Scientist: The target is a response regulator from Dyadobacter psychrotolerans, possibly just one domain of it.

Target sequence: MNDTICILLAEDDEDDVFLFDHALRDSGLTYMLTVVTDGSEVISELSSDIPPDLLFLDINMPRLNGIECFTLVKSTSGLPKIPVIFLSTNTSLKVVKQVEDLGAQGFIMKPNSIDALNHILASVLEIDWTKRKKQDFLFYGRT

Starting binder, a 71-residue minibinder: QPLTEKELEIIYNKYVKKMAKFNPILGKKGNLPKKYVIDRPPEPPEGMDPEDSLILALAILQLKEIRRKRQ

A model of the two together, with the target as the first chain:
Amino acid sequence: MNDTICILLAEDDEDDVFLFDHALRDSGLTYMLTVVTDGSEVISELSSDIPPDLLFLDINMPRLNGIECFTLVKSTSGLPKIPVIFLSTNTSLKVVKQVEDLGAQGFIMKPNSIDALNHILASVLEIDWTKRKKQDFLFYGRT
Amino acid sequence: QPLTEKELEIIYNKYVKKMAKFNPILGKKGNLPKKYVIDRPPEPPEGMDPEDSLILALAILQLKEIRRKRQ
């Protein structure tokens, strides 16, 4: 029996990883957080014996950015179809629409407060992604 | 009175060092491993003060906001 949610986070900024994990700890959930700091490692993790339940994918990463990474994931056969939620700061609605059109399940605009971050993550983690609705694509907070 | 960027950097550096024993990737900018795992929390790590974690989180967010507005 496994009540642990397995989360993969693709993020190269250790401060953003700290904030993300801080919010996960605040949620009270039992989780395992695997972090990859290069988009090239995402395929390896999705191919592993125990694939993640959910992928959070930052756009701004070196070598293989989040959009390039997701494009590669979509073009790679045999990978599990897990929900992908993008993360970014200061991005245009054009980019948000681009990743929605590519088939991502959600997009988090990184908030500037702890309360907003905690709320957004709680909301995303409570969603049954097998029953997803299009109007729940963009997640953001206000200060 | 709001803290300056320099004051926030002092707080950030102090609390990164305090929290590094609970989160070993902190303070390793440019030297992060390609992959690592952060253990699941059935409970907070022994000896971790939640207030220290919050102070670091707030310092990170305020620094990011100052730097975002400068662009």

Where is the site?

Colleague: It spans the target's helix carrying Glu14, Asp15, Phe18 and His22, the strand from Thr30 to Val36, and nearby loops. The binder pairs its own strand with that strand and lays its second helix near Phe18 and Ile114. All structures and outcomes here are computed, not measured.

Scientist: Changes are to the binder, and each design is compared with the incumbent, the best so far. What does Ser53Glu do in the second helix?

Colleague: It is predicted to be harmless. Serine hydrogen-bonds to the target's His22; glutamate instead rests against Phe18 and His22 and forms a salt bridge with Arg25. That suitable charge pairing brings no net gain, so the incumbent stays.

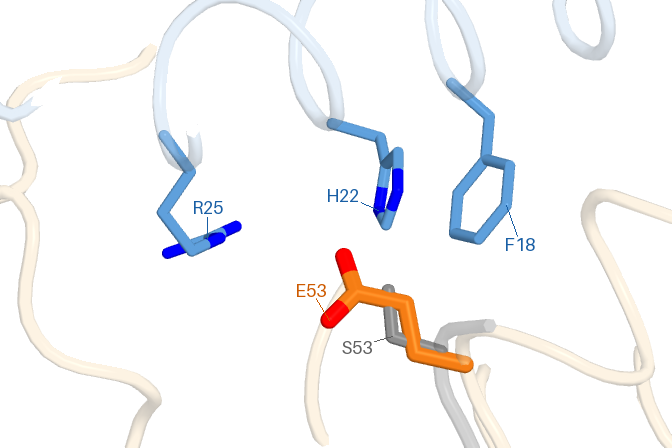
Ser53Glu near the target's Phe18, His22 and Arg25, with the old side chain gray, the new one orange and target residues blue. Only one of the repeated predictions is pictured each time, with dashes for its possible hydrogen bonds; a bond that most other predictions lack is treated as absent in the text.

Scientist: And Leu56Trp, in the same helix?

Colleague: Computed binding goes down sharply. Both side chains touch the target's Phe18, and hydrogen bonds appear elsewhere, so the contacts don't explain it. The large indole may fit poorly.

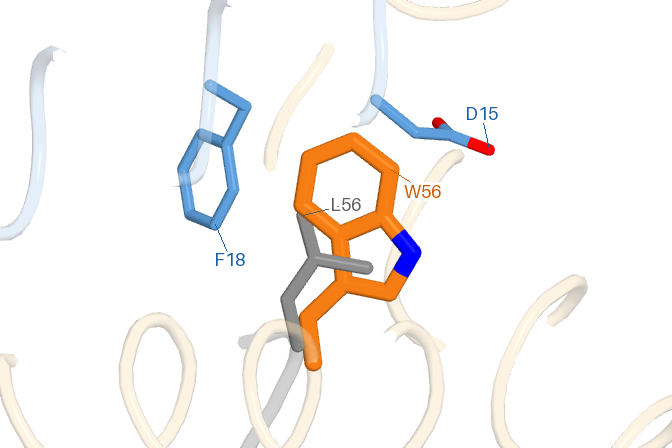
Leu56Trp with the target's Asp15 and Phe18.

Scientist: What about Lys29His in the loop, Lys35Trp in the strand, and Ser53Gln?

Colleague: That design ranks lower. His29 loses lysine's salt bridge to the target's Asp15, Trp35 loses the one to Glu45, and Gln53 hydrogen-bonds to Arg25 instead of His22. Removing positive charge from beside an acidic surface is a plausible cause, though no change is isolated.

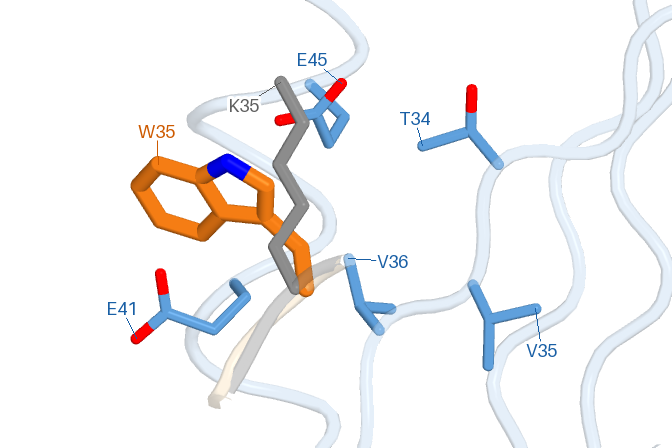
Lys35Trp with the target's Thr34, Val35, Val36, Glu41 and Glu45.

Scientist: How does Leu56Tyr fare?

Colleague: It is a predicted loss. Tyrosine keeps the contact with the target's Phe18 and adds a hydrogen bond to Asp15, but the binder's Ile60 leaves Phe18 and Ser53 loses its bond to His22. The ring may displace its neighbors.

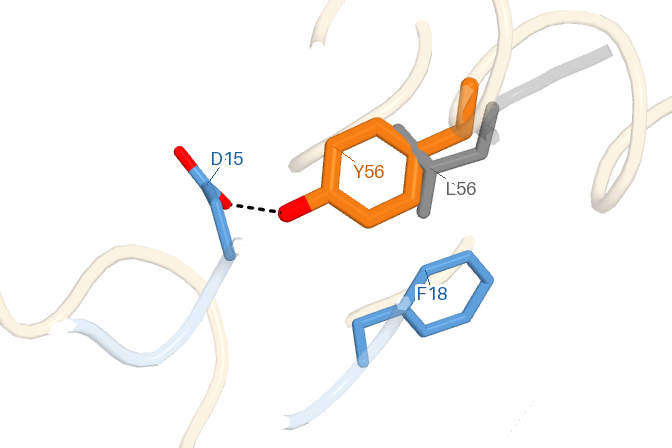
Leu56Tyr beside the target's Asp15 and Phe18.

Scientist: Suppose we combine Ile38Phe in the strand, Pro41Glu just beyond it, and Leu54Arg in the second helix?

Colleague: The ranking hardly moves. Phe38 keeps the backbone pairing with the target's Leu33 and also reaches Val17 and Val35, while Glu41 gives up proline's contacts with Arg25 and Tyr31. Position 54 stays peripheral. Gains and losses may cancel, and nothing carries forward.

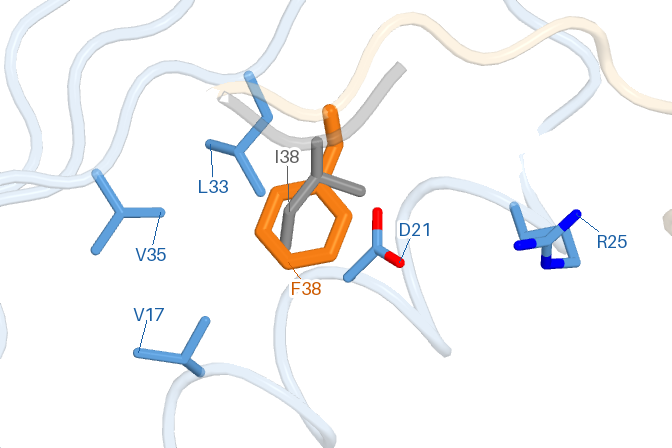
Ile38Phe with the target's Val17, Asp21, Arg25, Leu33 and Val35.

Scientist: And Lys29Arg with Arg40Ile in the strand and Lys64Val in the second helix?

Colleague: This is expected to be a much weaker binder, with no reliable placement on the target. In the incumbent, Lys29 pairs with the target's Asp15, Arg40 with Tyr31's backbone, and Lys64 with Asp13 and Asp16. Losing positive charges may matter, but the new contacts are unknown.

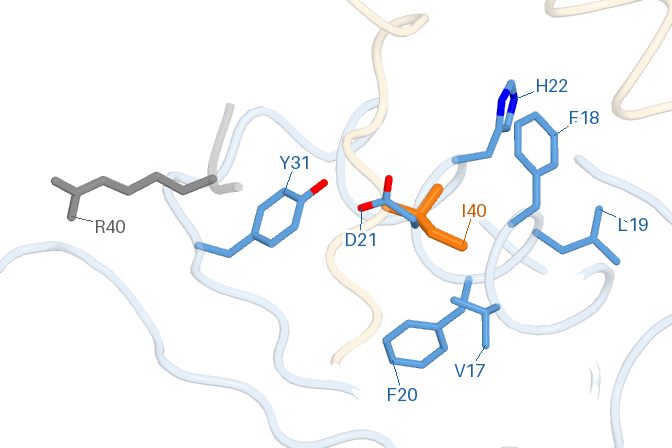
Arg40Ile overlaid on the earlier design's pose, with the target's Val17 through His22 and Tyr31.

Scientist: What happens with Leu26Met and Lys29His in the loop, plus Ala57Val in the second helix?

Colleague: Computed binding goes down. Met26 touches the target's Phe18 as leucine does, and Val57 adds Phe18 and Leu19 to alanine's His22 and Ile114. His29 again lacks the Asp15 salt bridge. That loss or crowding at 57 could be responsible.

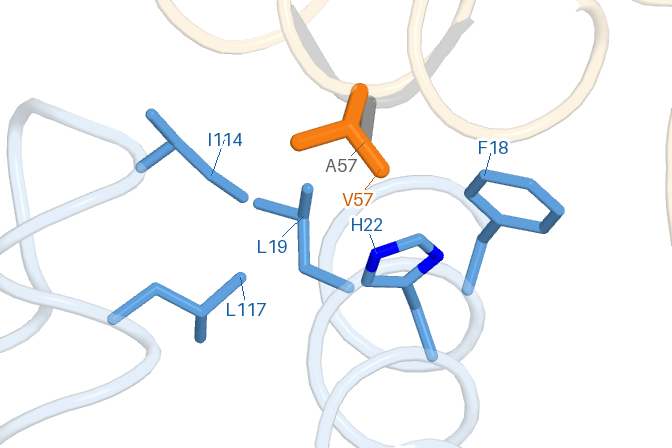
Ala57Val among the target's Phe18, Leu19, His22, Ile114 and Leu117.

Scientist: Does Glu65Thr, further along that helix, matter?

Colleague: It is predicted to be harmless. Either side chain only grazes the target's Asn112, which suggests an edge position. The incumbent stands.

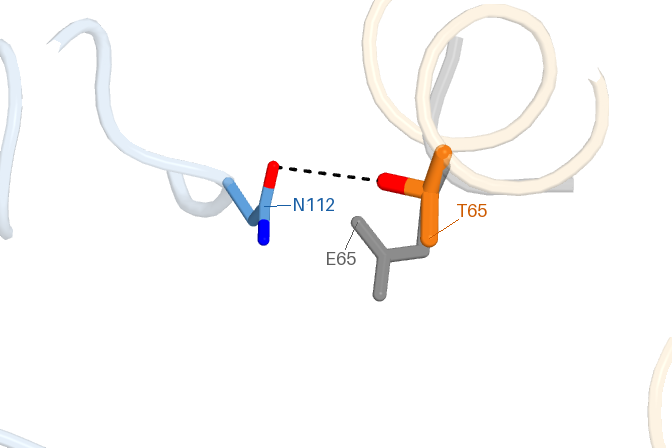
Glu65Thr near the target's Asn112.

Scientist: What about Leu54Gln?

Colleague: It ranks about level and isn't kept. Leucine only brushes the target's His22 and Ile114, whereas glutamine hydrogen-bonds to His22. An exposed bond competes with water, so it may add little.

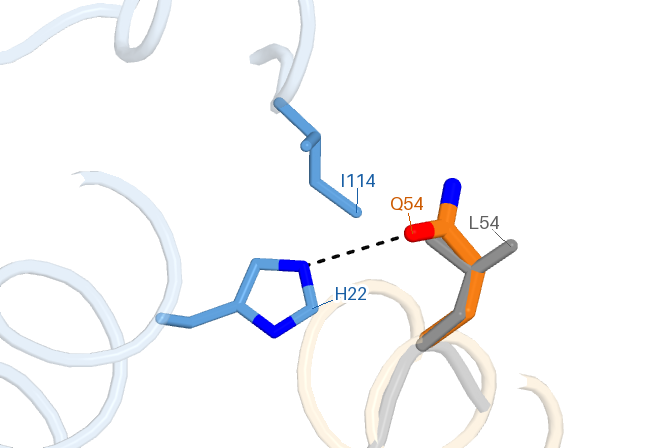
Leu54Gln with the target's His22 and Ile114.

Scientist: And Leu26Tyr and Leu32Tyr in the loop, together with Leu56Phe?

Colleague: Computed binding is essentially unchanged, so the incumbent stays. Tyr26 keeps touching the target's Phe18 and adds hydrogen bonds to Asp15 and Glu14's backbone. Tyr32 largely loses leucine's contacts with Glu14 and Thr37. Phe56 still meets Phe18, so a ring is tolerable there in this combination, perhaps because it is smaller than tyrosine or tryptophan.

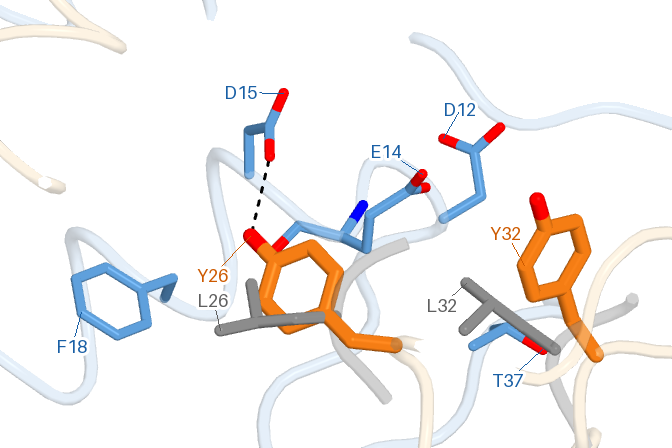
Leu26Tyr and Leu32Tyr with the target's Asp12, Glu14, Asp15, Phe18 and Thr37.

Scientist: How about Tyr36Arg in the strand, with Ser53Glu and Ala57Leu?

Colleague: Together they are predicted to be harmful. Arg36 keeps the backbone pairing with the target's Val35 but loses tyrosine's packing against Val17 and Val35. Glu53 bridges to Arg25, and Leu57 adds Phe18 and Leu19. Since Ser53Glu alone is neutral, the lost ring or the bulk at 57 seems likelier to blame.

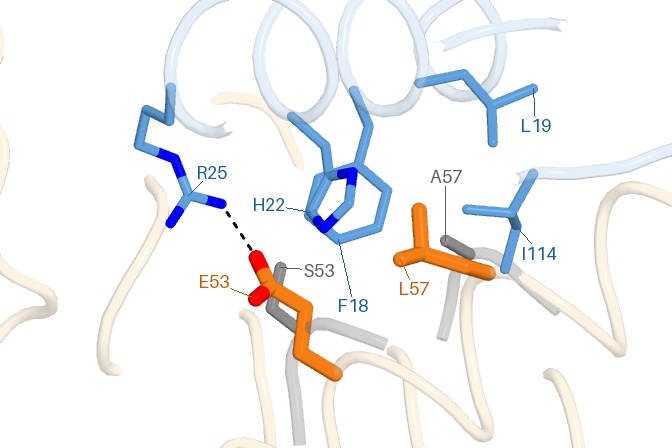
Ala57Leu and Ser53Glu with the target's Phe18, Leu19, His22, Arg25 and Ile114.

Scientist: What do the loop changes Asn23Thr, Ile25Pro and Pro41Lys do?

Colleague: The design ranks higher and becomes the incumbent. Thr23 settles against the target's Phe18, which asparagine only skims. Pro25 mostly gives up isoleucine's contacts with Glu14 and Val17, and Lys41 trades Arg25 and Tyr31 for faint contact with Leu29 and Thr30. The binder's Gly27 and Lys28 gain backbone bonds to Glu14, but so do they in several weaker-ranked designs. Better loop shape is possible, though no single change can take the credit.

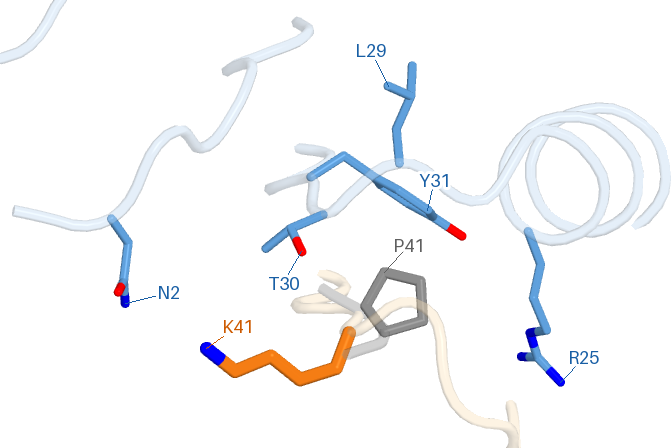
Pro41Lys with the target's Asn2, Arg25, Leu29, Thr30 and Tyr31.

Scientist: From there, what about Lys28Gln in the loop?

Colleague: It is predicted to be neutral and isn't kept. Both residues bond to the target's Glu14 through the backbone, so the side chain probably matters little.

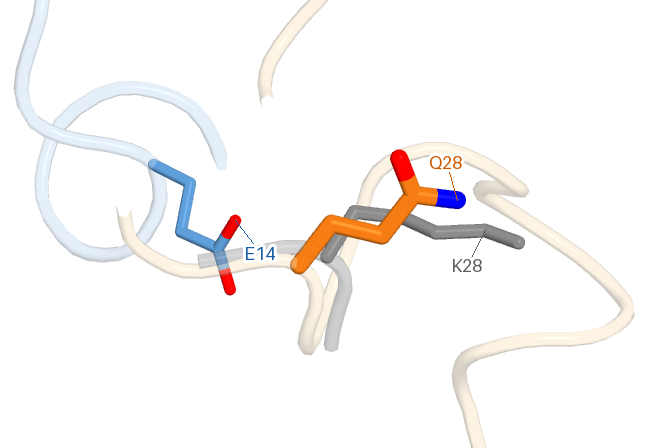
Lys28Gln beside the target's Glu14.

Scientist: And Leu58Trp in the second helix?

Colleague: It ranks alongside the incumbent, which stays. Leucine now makes only glancing contact with the target's Ile114, and tryptophan finds no lasting partner.

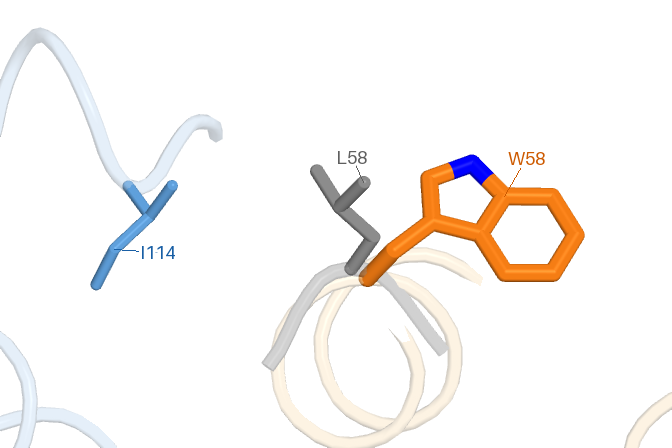
Leu58Trp near the target's Ile114.

Scientist: What does Lys64Ala do?

Colleague: It is expected to be a weaker binder. Lysine forms salt bridges with the target's Asp13 and Asp16, which alanine cannot reach. With nothing else changed, this supports a long, positive side chain here.

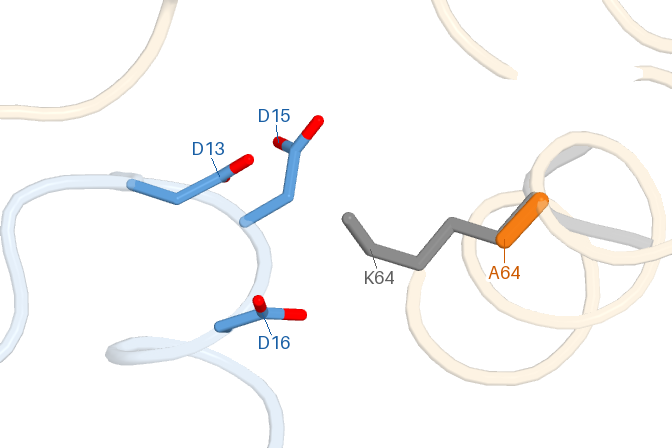
Lys64Ala with the target's Asp13, Asp15 and Asp16.

Scientist: And Asp39Glu in the strand?

Colleague: It is a predicted gain, and is kept. Both side chains are at the fringe of the target's Tyr31 and Met32. The binder's Pro42 gains contact with the target's Leu29, but the contacts offer little explanation.

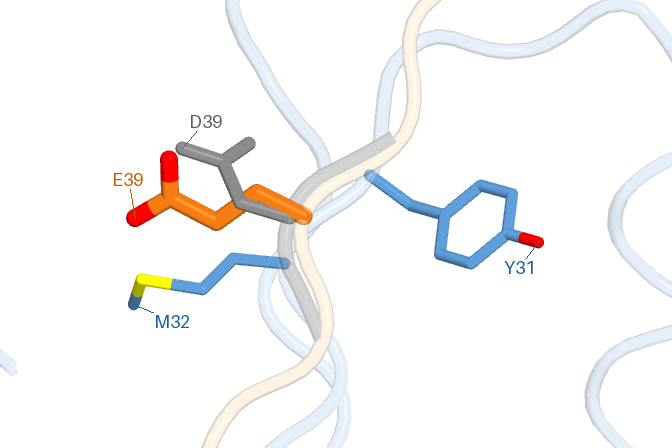
Asp39Glu with the target's Tyr31 and Met32.

Scientist: Which design is best overall?

Colleague: That one, carrying Asn23Thr, Ile25Pro, Asp39Glu and Pro41Lys. It ranks far higher than the start, with a confidently predicted interface.

Final sequence: QPLTEKELEIIYNKYVKKMAKFTPPLGKKGNLPKKYVIERKPEPPEGMDPEDSLILALAILQLKEIRRKRQ

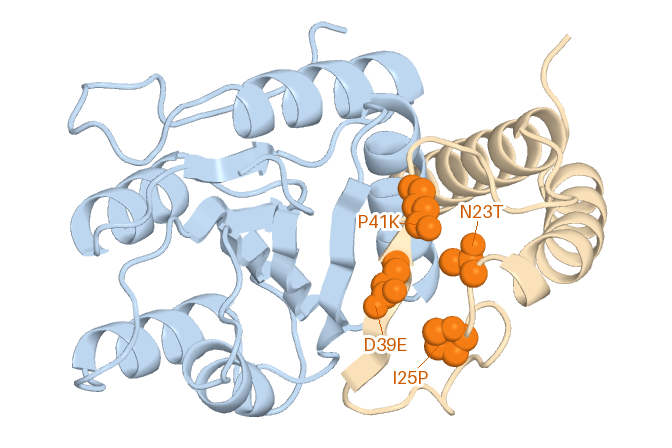
The final complex, target pale blue and binder pale orange, with side chains that differ from the start as orange spheres.

Scientist: So what does this target want from a binder?

Colleague: The predictions favor a strand whose backbone, at binder positions 34, 36, 38 and 40, pairs with the target's Thr37, Val35, Leu33 and Tyr31, with nonpolar bulk at 36 and 38. They favor positive charge facing the acidic patches, most clearly Lys64 against Asp13 and Asp16, and more tentatively lysines at 29 and 35.

The best design surrounds the target's Phe18 with Met19, Thr23, Leu26, Leu56 and Ile60, sets Ala57 and Leu61 against Ile114, and cups Glu14 with loop backbone. Its threonine at 23, proline at 25 and lysine at 41 are supported as a set, and glutamate at 39 individually. Positions 28, 53, 54, 58 and 65 tolerate the single changes tried.

The predictions argue against removing the charge at 64 or placing tryptophan or tyrosine at 56. Enlarging Ala57 is also suspect, though it only occurs alongside other changes.